# Designing a minibinder for an ArsR/SmtB family transcription factor from Undibacterium

Target sequence: MSSTFSIRQQAAQQFAELIDTAFFNALCEPVRIQILSKLIELGPADISTLAEHFSQDRSVISRHLSLLEESCIVSSTREGRHRYYEVNGKSILTMLDNLSQQVRSVVNCCAC

Starting binder: GALEGLAKAEKEIDKAKERFRNSSPENILIILKDIFKAAKTFAKGLLELLEEEDDEEDEELKELLRQAAEKFEKRERMLAEPIAEKRRRRG

Folding the sequences together gives this model.
């Protein structure tokens, strides 16, 4: 049986799917925001340099970096024996564009 | 009403995009805070839109939007201290 839906229900469901993405879930813990803040201050940094600024074990910091990388908020590159992490500005801009497109779609469809 | 809330979310997103274009990397935390603020505003606008219909079949979706707005407000607040800390360190 096909469900009847309104444009409002479709927009809300689409938004619900957006907010369940890795991007929006990656910043649910204060420590990940703190790691991101330190990366912004330091610029590209390997885990040894970054971990010096935190009380958590290196393995805990590494797990948070992996989550940030999976969400595309952070990216990494290998140079020699080291992996350097840095903030991924393009990903953040892409999320702004995605959110903008959803908002404009609802405004255009519901502004009558 | 709901259209005013949605228009506000649109303006908040435009402001975040403008800030991104004019920013150094130091403003990324502020931009993330703006993203969560705009998402919160949009969730509230969608909730108002659904409440205007007063359709009982939408109650699960309305609850998801209420929880989303609370979640985004919390994340907006969580970004406030790191932003303030960077400002204190800079001078």

Every structure here, and the effect of every sequence change, was predicted by computer rather than measured.

## Around the target's Phe15 and Val103

The first round put methionine in place of both Leu3 and Phe42 of the binder. Leu3 had touched the target's Cys110 and Ala111, and Phe42 its Phe15, Gln102, Val103 and Val106. Predicted binding went up, making this the baseline, the design to beat. Met3 added the target's Val107, while Met42 gave up Val106. Flexible methionines may have fitted this greasy surface more comfortably.

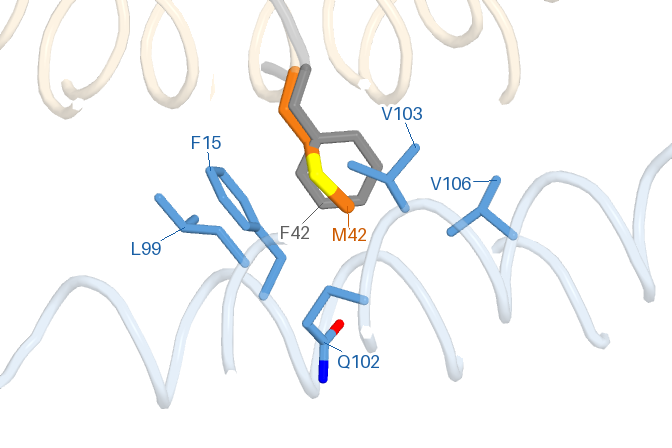
Methionine in place of Phe42 near the target's Phe15 and Val103, with the old side chain gray, the new one orange and target residues blue. These views use one predicted model apiece and draw its polar contacts as dashes; the discussion ignores those that don't recur across predictions.

Next came leucine in place of Ile13, glutamate in place of Leu50 and glutamine in place of Arg89. The old residues had met the target around Val103, Ala12 and Glu41, respectively. With these swaps, predicted affinity was lower. Leu13 kept the same partners, but Glu50 traded packing for a salt bridge to the target's Arg8, and Gln89 lost the bridge to Glu41. The new charge pair perhaps repaid too little.

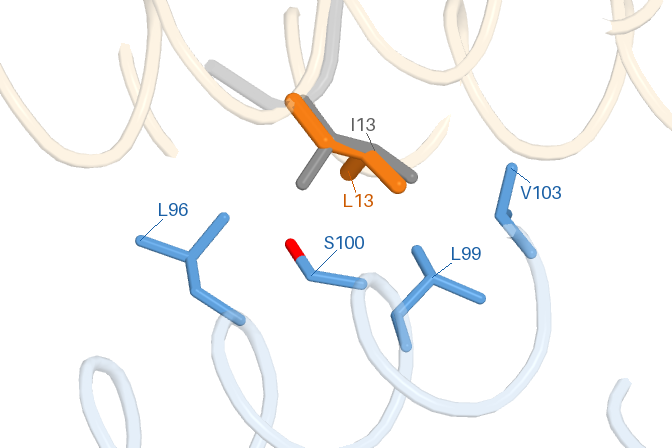
Leucine in place of Ile13, beside the target's Leu99, Ser100 and Val103.

Round three put glutamate in place of Met3, which lay on the target's Val107, Cys110 and Ala111, and phenylalanine in place of Ala39, which only grazed its Phe15 and Phe24. This variant was expected to bind far less avidly than the baseline. Glu3 had no lasting contact, while Phe39 pushed in among the target's Phe15, Leu18, Ile19 and Phe24. Charge on an oily patch, crowding, or both could have been responsible.

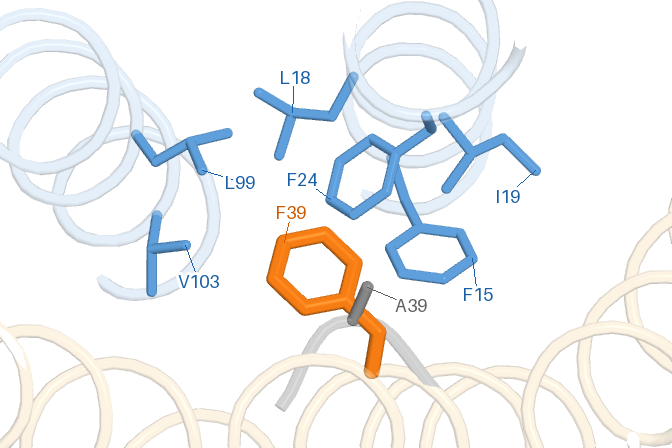
Phenylalanine in place of Ala39, among the target's Phe15, Leu18, Ile19 and Phe24.

Round four tried leucine in place of Ile35, alanine in place of Met42 and glycine in place of Glu57. Ile35 had rested on the target's Phe23, Phe24, Leu96 and Leu99, and Met42 around its Phe15; Glu57 had no regular partner. The modelled hold loosened. Leu35 exchanged the target's Leu99 for Met95, and Ala42 reached only Phe15, possibly leaving a hollow.

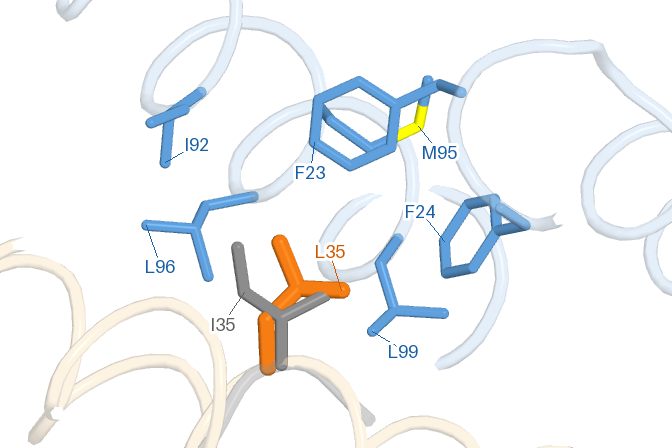
Leucine in place of Ile35, near the target's Phe23, Phe24, Met95 and Leu96.

## Along the target's Gln9 to Ile33

The binder then received asparagine in place of Leu61, which touched the target's Ala12, and leucine in place of Lys71, which hydrogen-bonded to its Asn25. All told, the variant was predicted to bind much more weakly. No reliable bound arrangement emerged, so the cause was unclear, though each swap reversed the polarity of a contact residue.

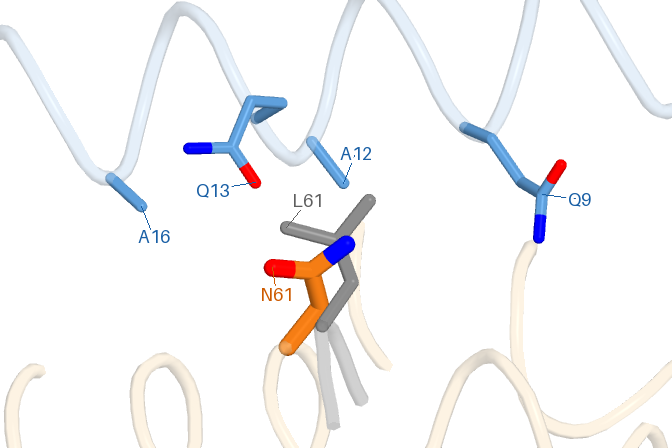
Asparagine in place of Leu61, with the target's Gln9, Ala12 and Gln13.

Round six brought tyrosine in place of Leu50, a neighbor of the target's Arg8, Gln9 and Ala12, and histidine in place of Met78, which lay across its Cys28, Glu29, Pro30 and Ile33. The computed grip was far worse. Tyr50 gained a hydrogen bond to the backbone of the target's Gln9, but His78 merely brushed Pro30. Losing methionine's long nonpolar reach was a plausible cost.

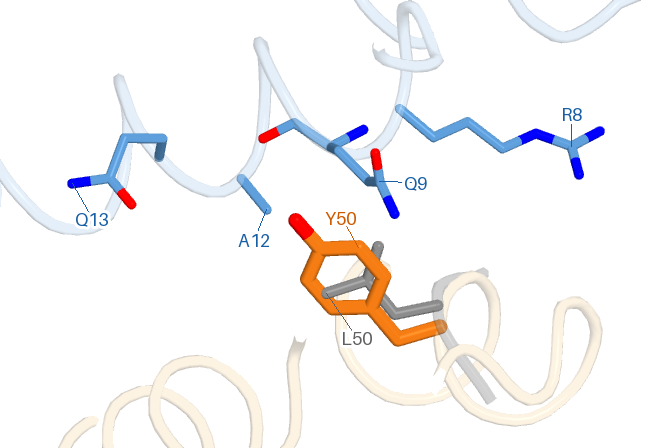
Tyrosine in place of Leu50, beside the target's Arg8, Gln9 and Ala12.

Round seven combined threonine in place of Met42, glutamine in place of Asp58 and valine in place of Phe72. Met42 had sat by the target's Phe15, Gln102 and Val103, Asp58 had hydrogen-bonded to its Gln9, and Phe72 had covered its Ile19 and Phe24. Predicted binding fell sharply. Gln58 lost the hydrogen bond, Thr42 lost Gln102 and Val72 lost Phe24, suggesting that these short, branched side chains underfilled the interface.

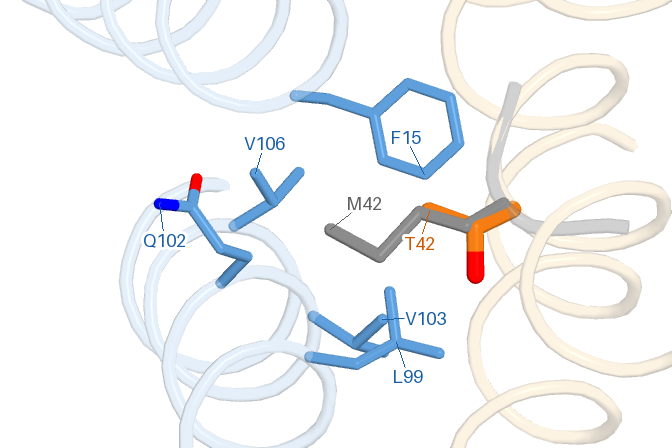
Threonine in place of Met42, near the target's Phe15, Gln102 and Val103.

## Near the target's Ile40 and Leu96

Round eight put phenylalanine in place of Ile13, glycine in place of Ile28 and isoleucine in place of Leu79. The originals had touched, in turn, the target's Leu99, Ser100 and Val103; its Ile40 and Val87; and its Leu27 and Ile33. Expected affinity ended up much lower, and the binder could not be placed with confidence. Glycine, which removes packing and destabilizes helices, was one suspect.

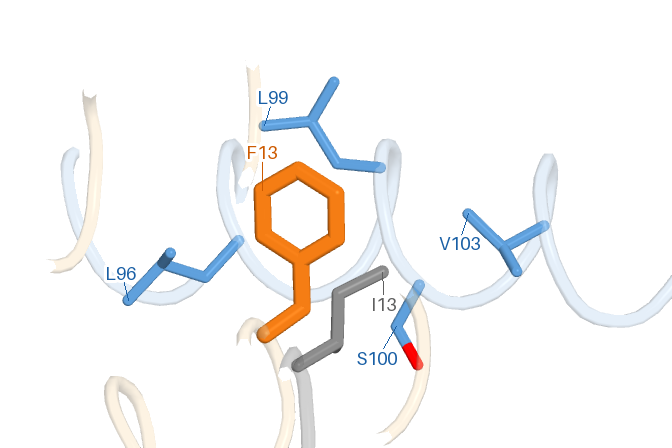
Phenylalanine in place of Ile13, with the target's Leu96, Leu99, Ser100 and Val103.

Then came phenylalanine in place of Leu29, which met the target's Leu36, Ser37 and Ile40, and glycine in place of Leu49, which met its Arg8 and Cys110. This variant looked likely to bind far less avidly than the baseline. Again there was no trustworthy complex to inspect; a bulky ring or another glycine within a helix might have disturbed the fit.

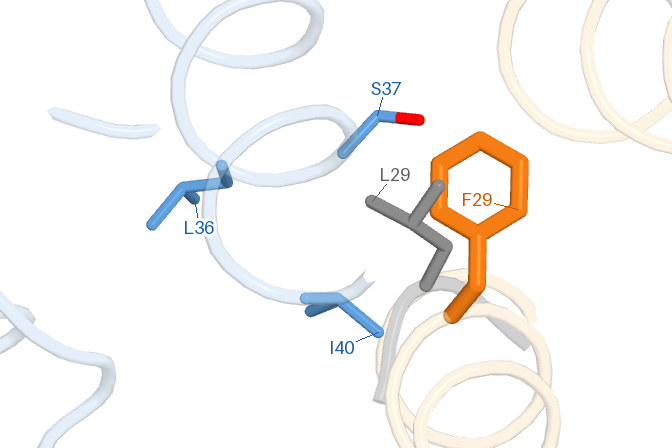
Phenylalanine in place of Leu29, with the target's Leu36, Ser37 and Ile40.

Round ten introduced leucine in place of Phe20, serine in place of Phe36 and phenylalanine in place of Ala43. These positions had rested on the target's Gly89, Ile92 and Leu93; its Phe24 and Leu27; and its Phe15, respectively. The predicted hold loosened greatly. Leu20 shifted toward the target's Leu96, Ser36 fell out of contact, and Phe43 added Ala16 and Ile19. A new ring elsewhere apparently could not replace those removed.

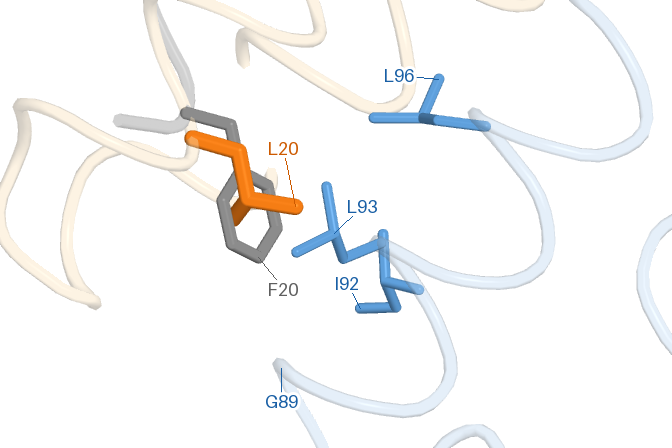
Leucine in place of Phe20, near the target's Ile92, Leu93 and Leu96.

## The target's first and last helices

Round eleven put phenylalanine in place of Leu46, which touched the target's Ala11, Ala12, Phe15 and Val106, and isoleucine in place of Leu65, which also touched Phe15. Overall, the variant bound more weakly in the prediction. Phe46 found no new partners and Ile65 only skimmed the surface, hinting that shape mattered as well as greasiness.

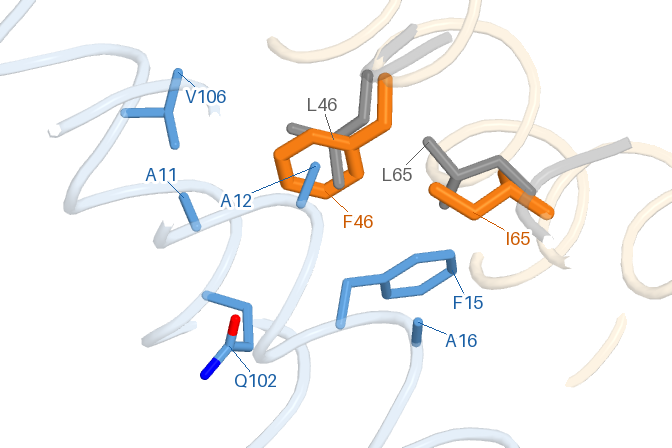
Phenylalanine in place of Leu46 and isoleucine in place of Leu65, around the target's Ala12 and Phe15.

Round twelve tried leucine in place of Glu10, phenylalanine in place of Ile13 and isoleucine in place of Arg75. Glu10 had touched the target's Val103, Ile13 its Leu99, Ser100 and Val103, and Arg75 its Leu27 and Cys28, with a hydrogen bond to Leu27's backbone. The modelled grip was far better, and this became the baseline.

Leu10 spread across the target's Ser100, Val103, Arg104 and Val107, Phe13 reached Leu96, and Ile75 kept the packing without the hydrogen bond. Replacing charges on largely nonpolar surfaces probably helped, though no swap was tested alone. Phe13 had also been in round eight, so it was not harmful in every setting.

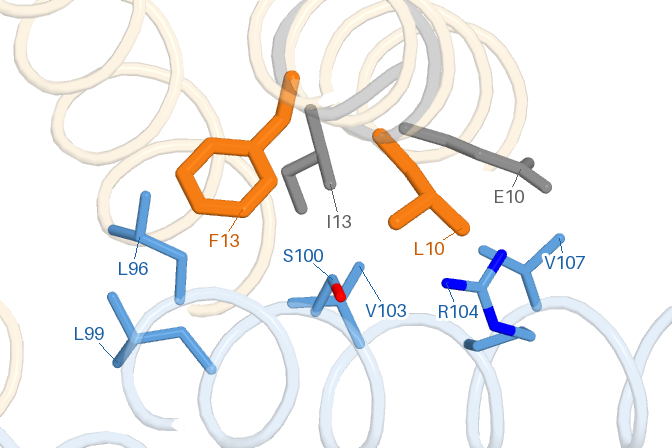
Phenylalanine in place of Ile13 and leucine in place of Glu10, along the target's Leu96, Ser100, Val103 and Val107.

## The binder's loop and third helix

Next were threonine in place of Asp58, which hydrogen-bonded to the target's Gln9, and tyrosine in place of Lys86, which had no consistent partner. Predicted binding stayed about level, and neither swap was kept. Thr58 lay against the target's Phe5 and Gln9, and Tyr86 against its Glu41. The binder's Glu53 and Asp55 took up hydrogen bonding to Gln9, perhaps compensating for Asp58.

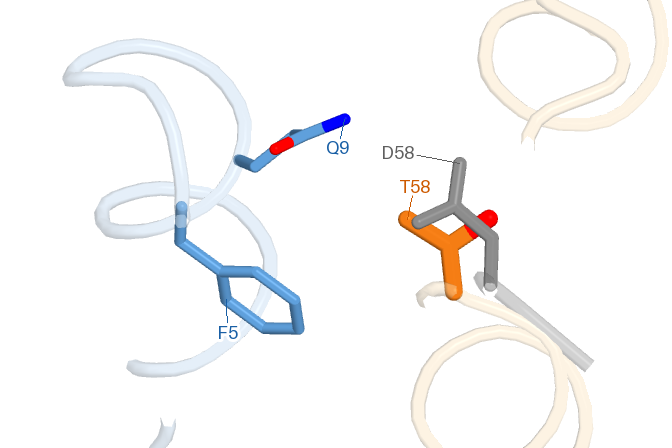
Threonine in place of Asp58, beside the target's Phe5 and Gln9.

Round fourteen used phenylalanine in place of Leu29, glutamate in place of Asp58 and glutamine in place of Leu61. Leu29 had touched the target's Ser37 and Ile40, Asp58 its Gln9, and Leu61 its Gln9, Ala12 and Gln13. With these in the sequence, computed affinity was lower. Phe29 added the target's Ile33 and Leu36, Glu58 lost the hydrogen bond, and Gln61 bonded to Gln9 and Gln13 but left Ala12. As in round five, position 61 may have needed a nonpolar side chain.

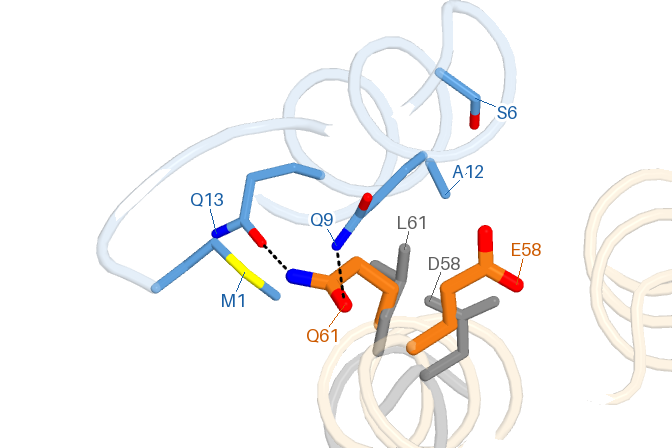
Glutamine in place of Leu61 and glutamate in place of Asp58, near the target's Gln9, Ala12 and Gln13.

Round fifteen placed leucine in place of Met3, alanine in place of Leu6 and lysine in place of Phe72. Met3 and Leu6 had shared the target's Val106 and Val107, while Phe72 sat among its Phe15, Ile19, Phe24 and Leu99. The variant was expected to bind much less avidly than the baseline, and gave no dependable docked structure. Burying lysine's charge in that oily cluster would probably have been costly.

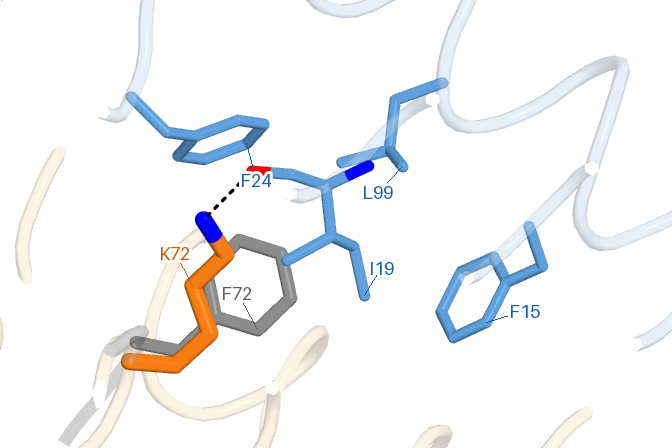
Lysine in place of Phe72, with the target's Phe15, Ile19, Phe24 and Leu99.

Round sixteen took threonine in place of Asp58, leucine in place of Phe72 and isoleucine in place of Pro82. The old residues had met the target's Gln9, its Phe15 cluster and its Ser37, respectively. The predicted hold tightened, giving a new baseline. Thr58 stayed on Gln9, Leu72 retained Phe15, Ile19 and Phe24, and Ile82 added the target's Ile33 and Gln34. Removing proline may also have steadied the helix. Since Thr58 had been in a neutral round, the other swaps seemed likelier contributors.

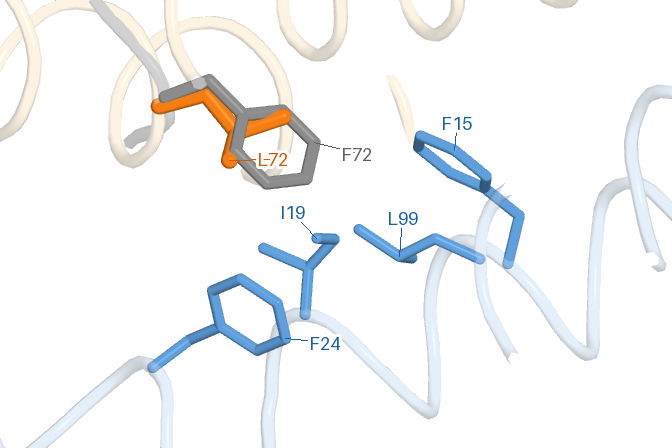
Leucine in place of Phe72, among the target's Phe15, Ile19 and Phe24.

Round seventeen put methionine in place of Lys17, leucine in place of Ile35 and glutamine in place of Lys71. Lys17 had formed a salt bridge with the target's Asp97 and Lys71 with its Asp20, while Ile35 touched its Leu96. On balance, the variant was predicted to bind more weakly. Leu35 kept its contact and Gln71 still hydrogen-bonded to the target's Asn25, but both salt bridges vanished, the likeliest explanation.

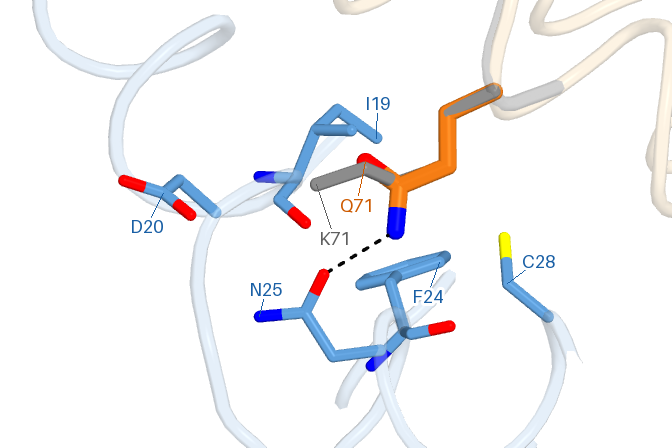
Glutamine in place of Lys71, near the target's Ile19, Asp20, Asn25 and Cys28.

## What the target wants

The best design came from round sixteen and carried the swaps of rounds one and twelve too. Its interface was modelled confidently, and its predicted binding far exceeded the starting binder's.

Final binder: GAMEGLAKALKEFDKAKERFRNSSPENILIILKDIFKAAKTMAKGLLELLEEEDDEETEELKELLRQAAEKLEKIERMLAEIIAEKRRRRG

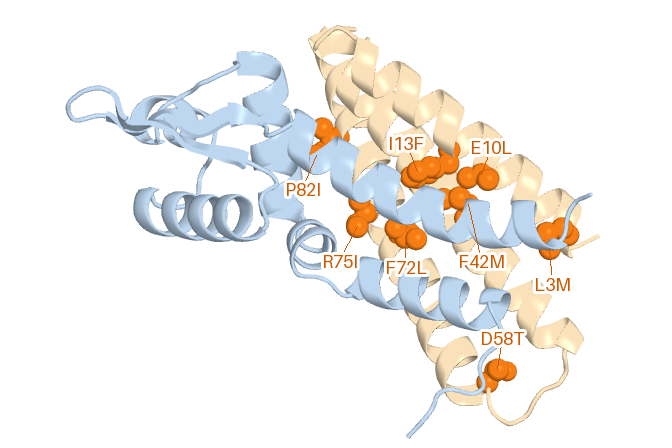
The final complex, with the target pale blue, the binder pale orange and side chains that differ from the start as orange spheres.

Because swaps came in groups, the lessons for single positions remained inferences. The predictions favored broad nonpolar coverage: the binder's Met3, Leu6, Leu10 and Phe13 along the target's last helix; Met42, Leu46 and Leu72 around its Phe15; and Ile75, Met78 and Ile82 over its Leu27 to Ser37. They also favored keeping the binder's rings at 20 and 36, branched hydrophobic residues at 28, 29, 35 and 61, and Lys17 and Lys71 opposite the target's Asp97 and Asp20.

The predictions disfavored variants with charge at binder positions 3 or 72, short side chains at 42, polar ones at 61 or 78, glycine at helical contacts, or rings at 29, 39, 43 or 46. Touching more of the target was not enough; side chains apparently had to suit both the space and its chemistry.